User: The target is an AP2 domain-containing protein from Desulfobulbaceae: MTKKRNYIGVSQDENGSWKFTVRKANGKMKIGTGYSTAKVAALMRDEYILKHGLDEKSNFPVKRMAKMRNDAYEQMFGSLK

The starting antibody Fv, with heavy (HC) and light (LC) chains each numbered sequentially, is: VH: QVQLVQSGAEVKKPGSSVKVSCKASGGSISLDRFSWVRQAPGQGLEWMGWIIPFFRKTNYAQKFQGRVIITADESSNTAYMELNSLKSEDTAVYYCAKTTTEELRKFLGDEGPYTDIWGQGTMVTVSS VL: DIVLTQTPLSLPVSLGDQASISCRSSQSLVDSKGNTYFHWYLQKPGQSPKLLIYKVSNRASGVPDRFSGSGSGTDFTLKISRVEAEDLGVYFCSQLYNLETITFGAGTKLELK

Predicted starting complex, target first:
């Protein structure tokens, strides 16, 4: 069952996994699969847009994405010093 | 199910380079840790390095520092390992392995089982 | 680098035996968050390594309950309560302390006597 979500370029597969789609600079589509929630798929779509400088509408503010990346890095590596 | 398929066997001369690819199917490579591990004939496992594509962060074994380059191309869902200045003692099967990044996935709210999946291996033979 | 020392290097068994493999680390593997990233792998002849036990004692998906891992700090043990033919091969211990470097033990060959 495909759920109606407010996330741009996000849909659910038959298996219940979430995926994102986004247009690459060469015009072809990138499909990211294997996510457990719609929100994670949307986060990963926005991350892909930022990493590749794509001219695509994002789901989240750029500052939120930057904070999320920095917080994730600190969570992973910060307390292991 | 995620699968890792590596590029085919290679025969190389000393002093040259090799670049082995590791293509993932069944899921994006972005959130996981990819390790490269080699095994010389009749020998044990020797770790070369890893990458976490989400952070573009790599770590290399000191033995390979300066000779190995590990990269990931998220658009093609493929990890790569390049080994330069090949010597005969580099003759080995080269494996890629994908391991769940539990803390990163938990931080992002991404549920799922802990997985550790290996490619089929790529034989690289270095001979004159 | 953290050195992992496996014993024995060769373990001949009869089917149905209990088997025990030891791995000792040159330093404690408990990180600052209290995690112990210590794992066991099996490599069957002609195959890639496959995860058996992760984080000391957790069985990977599809691994039978005759496999158990235990230990703490520097000393770790893999036990097989009743060896079956499919269990033959080389067992490796592995560590990833503080998400830095990975090392492997030299391996233990489980083989029929």
């Amino acid at each position: 069952m495909t759920k109606k979500r407010n996330y741009i370029g996000v849909s659910q597969d038959e298996n219940g996994s979430w995926k994102f789609t986004v247009r690459k600079a060469n015009g072809k589509m990138k499909i990211g699969t294997g996510y457990s929630t719609a929100k994670v798929a949307a986060l990963m779509r926005d991350e892909y847009i930022l990493k590749h400088g794509l001219d695509e509408k994002s789901n989240f503010p750029v500052k939120r994405m930057a904070k999320m990346r920095n917080d994730a890095y600190e969570q992973m590596f910060g307390s292991l010093k | 199910q995620v699968q890792l398929v590596q590029s085919g066997a290679e025969v190389k001369k000393p002093g040259s380079s090799v670049k082995v690819s590791c293509k993932a199917s069944g899921g994006s490579i972005s959130l996981d840790r990819f390790s490269w591990v080699r095994q010389a004939p009749g020998q044990g496992l020797e770790w070369m390095g890893w990458i976490i594509p989400f952070f573009r962060k790599t770590n290399y074994a000191q033995k390979f520092q300066g000779r190995v380059i590990i990269t990931a191309d998220e658009s093609s869902n493929t990890a790569y390992m390049e080994l330069n200045s090949l010597k005969s003692e580099d003759t080995a099967v080269y494996y890629c392995a994908k391991t769940t990044t539990e803390e990163l996935r938990k931080f992002l709210g991404d549920e799922g089982p802990y997985t550790d999946i290996w490619g089929q291996g790529t034989m690289v033979t270095v001979s004159s | 680098d953290i050195v992992l020392t496996q014993t024995p290097l060769s373990l001949p068994v009869s089917l149905g035996d209990q088997a025990s493999i030891s791995c000792r680390s040159s330093q404690s593997l408990v990180d600052s968050k209290g995690n112990t990233y210590f794992h066991w792998y099996l490599q069957k002849p002609g195959q890639s390594p496959k995860l058996l036990i992760y984080k000391v004692s957790n069985r990977a998906s599809g691994v039978p309950d005759r496999f158990s891992g235990s230990g703490s700090g520097t000393d770790f043990t893999l036990k097989i309560s009743r060896v079956e033919a499919e269990d033959l091969g080389v067992y490796f211990c592995s560590q990833l302390y503080n998400l830095e470097t990975i090392t492997f033990g030299a391996g233990t060959k489980l083989e029929l006597k």

Advisor: None of these binders has been made or tested, so all structures and outcomes are predictions.

User: What do HC I52F, HC F107I and LC N98S do in the first trial?

Advisor: Together they are predicted to impair binding. HC F52 rests against target M76 and F77, which I52 only grazes. However, HC I107 keeps target A72 and Q75 while losing D71, and LC S98 drops the hydrogen bond to the target L80 backbone. These shorter side chains may cost more than the new ring gains. The starting design remains the parent.

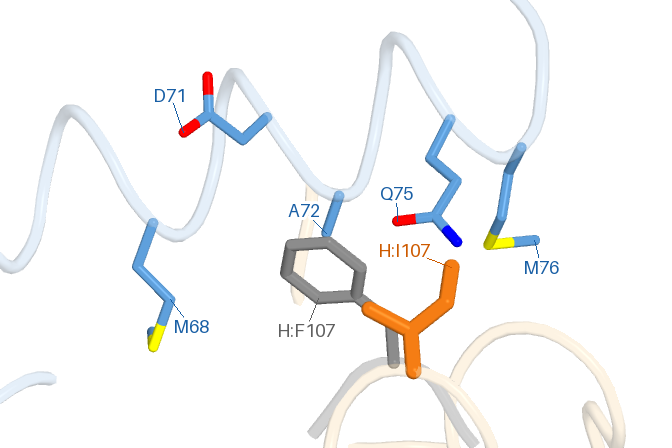
HC F107I beside target D71, A72 and Q75, with the old side chain gray, the new one orange and target residues blue. Only one of the repeated predictions is pictured each time, with dashes for its possible hydrogen bonds; some don't hold up in repeat predictions, and the text doesn't count them.

User: What about HC I52D, HC G109N and LC N98F?

Advisor: They come out far behind in the prediction, with no reliable placement on the target. Judging from the parent, HC D52 would put a charge near hydrophobic target M76 and F77, and LC F98 has no side-chain donor for the target L80 backbone. HC G109 only brushes target S36, T37 and V40.

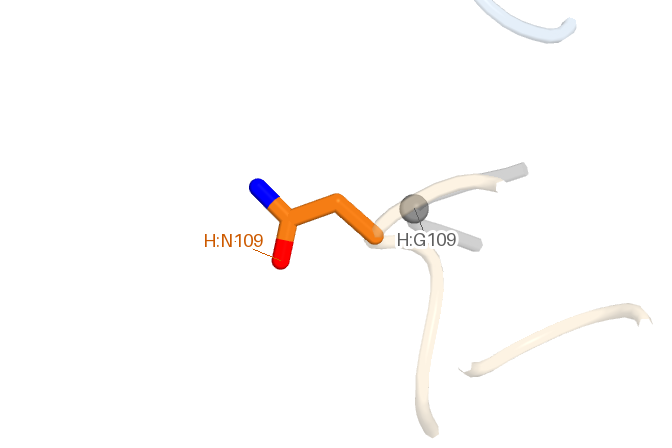
HC G109N, with no target residue near enough to be drawn.

User: And HC R56G, HC L108K and LC S32D?

Advisor: Predicted binding falls sharply, and the pose is uncertain. In the parent, HC R56 and LC S32 hydrogen-bond to the target backbone at K51 and S79, respectively, while HC L108 lies against target M68. Lysine may suit that greasy contact poorly, but the trial isolates no swap.

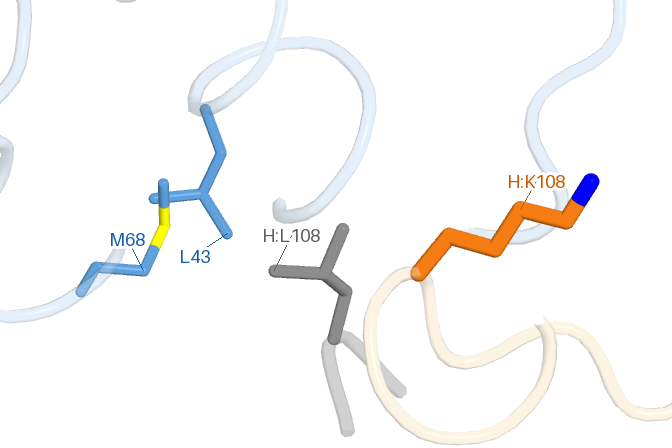
HC L108K, laid onto the parent's pose, near target L43 and M68.

User: How do HC F55Y, HC G109H and LC D31M fare?

Advisor: They are predicted to impair binding severely, leaving no dependable pose. HC F55 nestles among target A72, Y73, M76 and F77, where a hydroxyl might be hard to bury. Histidine could also strain the loop at HC G109. LC D31 has no steady target contact to lose.

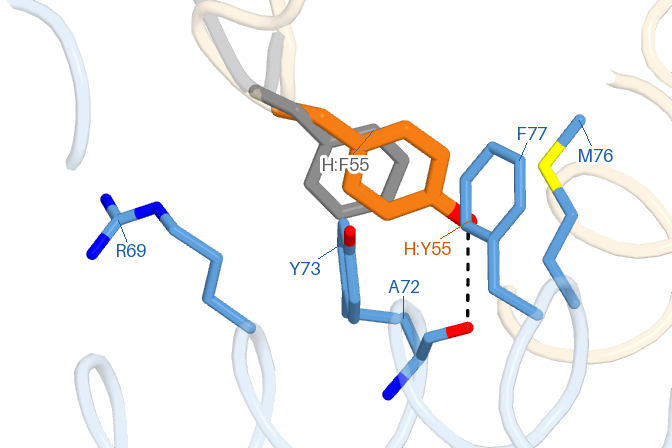
HC F55Y among target A72, Y73, M76 and F77.

User: What does HC F54Y do alone?

Advisor: It comes out about level in the prediction, so the parent stays. Both rings lie against target M44 and E47. Tyrosine trades packing with target M68 for R69, and the backbone hydrogen bonds to target K51 and R69 disappear.

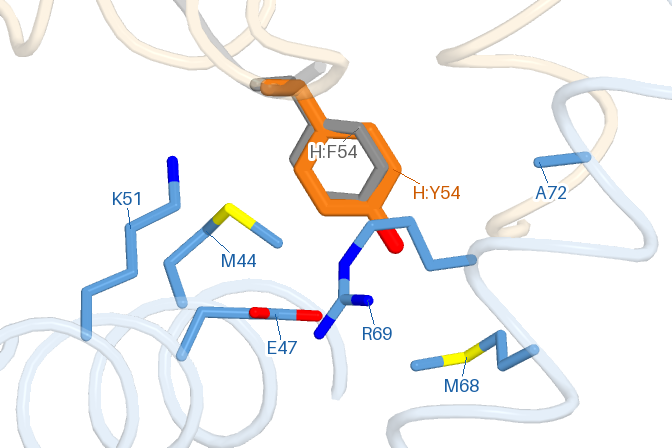
HC F54Y with target M44, E47, K51, M68 and R69.

User: And HC S30Q?

Advisor: This swap is predicted to improve binding. Serine in this CDR-H1 position hardly reaches target M44, whereas glutamine hydrogen-bonds to its backbone and to target Y35. The amide's longer reach probably explains the gain, despite a lost bond from HC K57 to target Y73. This design becomes the parent.

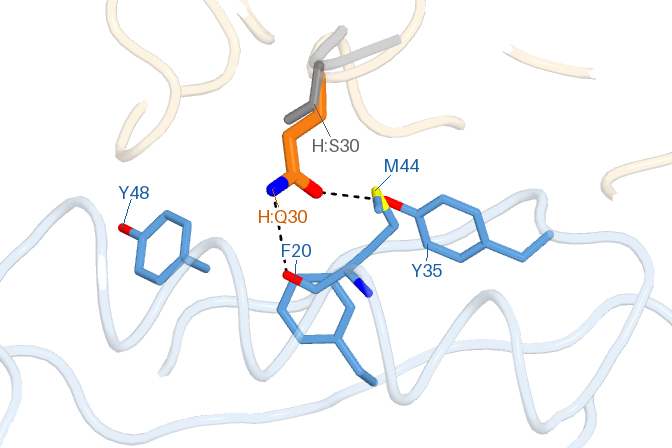
HC S30Q near target F20, Y35, M44 and Y48.

User: What happens with HC D110W?

Advisor: It lands far behind in the prediction. HC D110, in CDR-H3, hydrogen-bonds to both the backbone and side chain of target S36 and touches target V40. The variant has no trustworthy pose, but a bulky indole seems unlikely to replace those bonds.

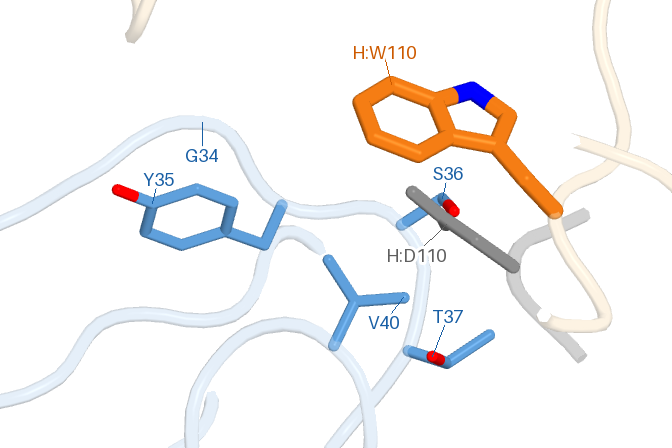
HC D110W beside target S36, T37 and V40.

User: And HC D110V?

Advisor: Valine is also predicted to impair binding greatly, again without a settled pose. Since small and large hydrophobic residues both fail, losing the carboxylate's bonds to target S36 is a likelier cause than bulk alone.

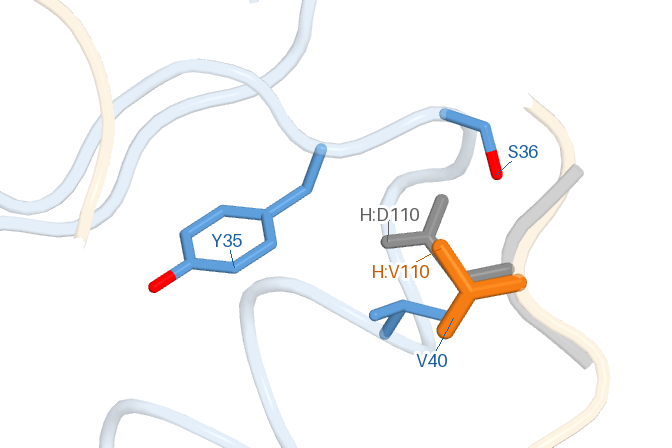
HC D110V, laid onto the parent's pose, near target Y35, S36 and V40.

User: What does HC F54Y do now that the parent carries HC Q30?

Advisor: Here it comes out behind in the prediction. Tyrosine gains a hydrogen bond to target E47, but the position's backbone bonds to target K51 and R69 go. So do the bonds from HC Q30 to target Y35 and HC P53 to target K51. The swap may undo part of what glutamine adds.

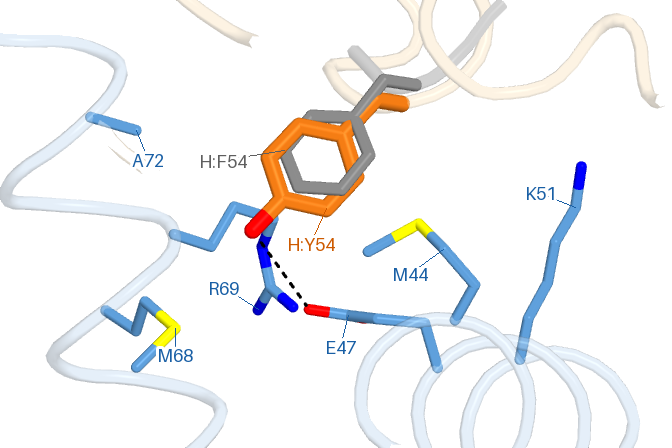
HC F54Y near target M44, E47, K51 and R69.

User: What about HC S28D, HC F54Y and HC F55I together?

Advisor: The combination comes out ahead in the prediction and becomes the parent. HC D28 keeps serine's hydrogen bonds to target T33 and Y35, adding a salt bridge to target K30 and packing against G32 and Y35. HC Y54 now bonds to the target R69 backbone, while the smaller HC I55 retains target Y73 and F77 but loses A72 and M76. The salt bridge may help, and isoleucine may make room for tyrosine, though neither effect is isolated.

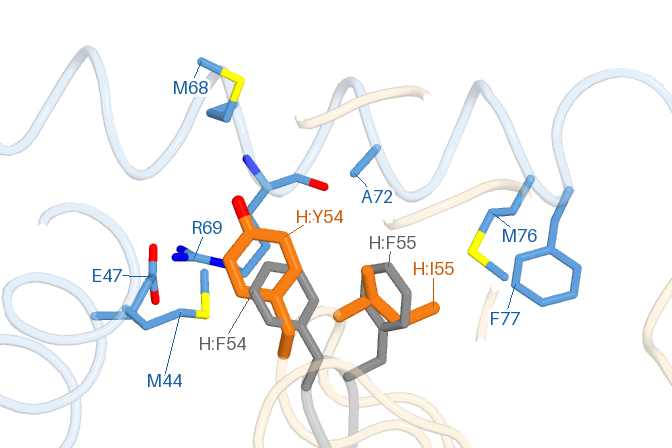
HC F54Y and HC F55I with target M44, E47, R69, M76 and F77.

User: How about HC G27S, HC D116E and LC E100V?

Advisor: Predicted binding improves, and all three swaps pass into the parent. The contacts do not explain why. HC S27 keeps the backbone bond to target T33, HC position 116 makes no steady contact either way, and LC V100 holds target F77 while losing L80.

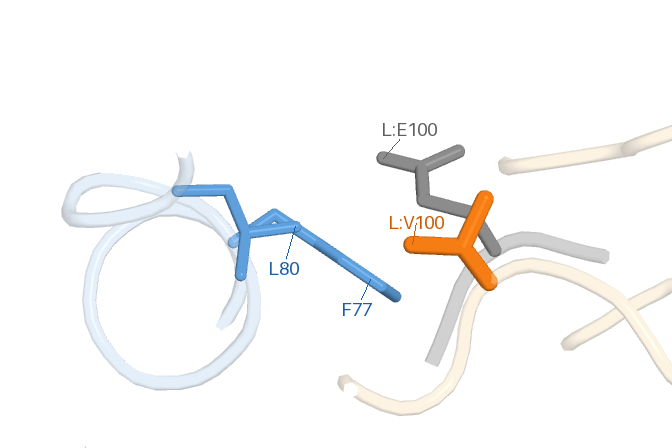
LC E100V beside target F77 and L80.

User: What follows from HC D28S, HC L108V and LC L99F?

Advisor: They are predicted to impair binding substantially. HC S28 gives up the salt bridge to target K30, and the shorter HC V108 only skims target M68. LC F99 gains packing with target M76 and F77, apparently too little to compensate. This fits a useful role for HC D28 without proving it.

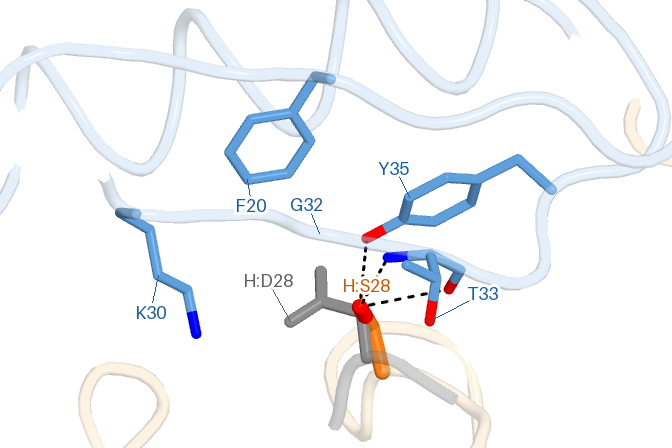
HC D28S near target K30, T33 and Y35.

User: And HC W50R?

Advisor: It falls behind the parent in the prediction. Tryptophan sits against target F77, which arginine scarcely reaches. Losing that aromatic contact probably outweighs a regained bond from HC K57 to target Y73.

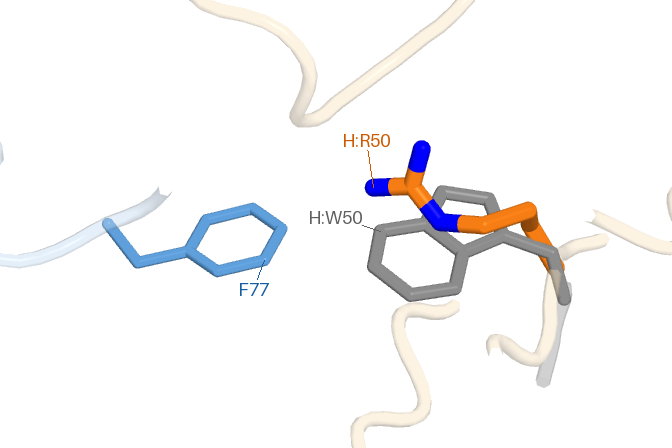
HC W50R beside target F77.

User: What does HC Y54M do?

Advisor: Methionine is predicted to impair binding. It keeps target M44 and reaches M68 and A72, but loses target E47 and R69, including the backbone hydrogen bond. HC I55 also loses target Y73. In this parent, the site seems to prefer a ring with a polar tip.

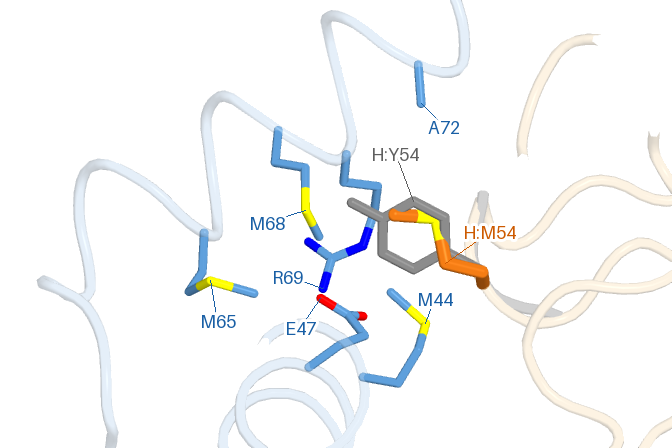
HC Y54M among target M44, E47, M68, R69 and A72.

User: And HC Y54R, HC F107H and LC K33A?

Advisor: These come out far behind in the prediction, with no credible pose. HC R54 would bring positive charge near target R69, HC H107 offers less hydrophobic surface to target A72 and its neighbors, and LC A33 cannot make lysine's bond to the target Q75 backbone. Any of these could contribute.

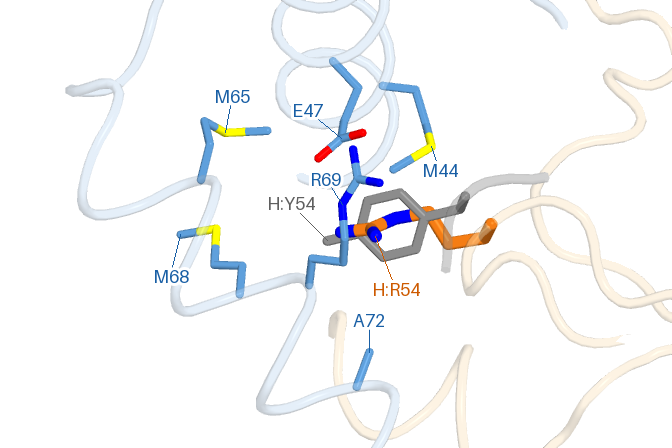
HC Y54R near target M44, E47, M68 and R69.

User: Which design is best overall?

Advisor: The parent carrying HC G27S, S28D, S30Q, F54Y, F55I and D116E, plus LC E100V, comes out far ahead of the start in the prediction, with a confidently modelled interface.

Its sequence is: VH: QVQLVQSGAEVKKPGSSVKVSCKASGSDIQLDRFSWVRQAPGQGLEWMGWIIPYIRKTNYAQKFQGRVIITADESSNTAYMELNSLKSEDTAVYYCAKTTTEELRKFLGDEGPYTEIWGQGTMVTVSS VL: DIVLTQTPLSLPVSLGDQASISCRSSQSLVDSKGNTYFHWYLQKPGQSPKLLIYKVSNRASGVPDRFSGSGSGTDFTLKISRVEAEDLGVYFCSQLYNLVTITFGAGTKLELK

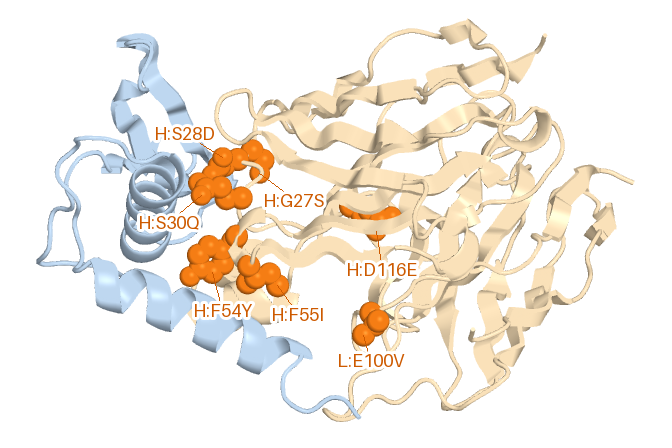
The whole final complex, with the target pale blue, the binder pale orange and side chains that differ from the start as orange spheres.

User: What does this target want from a binder?

Advisor: The predictions favor polar partners along the target stretch from K30 to S36: aspartate at HC 28 for target K30 and Y35, and aspartate at HC 110 for target S36. Glutamine at HC 30 supplies the reach to the target M44 backbone.

Against the target's helices, they favor aromatic and aliphatic side chains. HC W50, HC I55 and LC V100 cover target F77, HC F107 meets target D71, A72 and Q75, and HC L31, L104 and L108 meet target M44, M76 and M68, respectively. HC 54 suits a ring, although tyrosine comes out ahead of phenylalanine only alongside HC D28 and I55.

The predictions argue against hydrophobic replacements at HC 110, arginine at HC 50 and methionine at HC 54. Less certainly, since the evidence comes from combined swaps, they also disfavor smaller or more polar side chains at HC 107 and 108.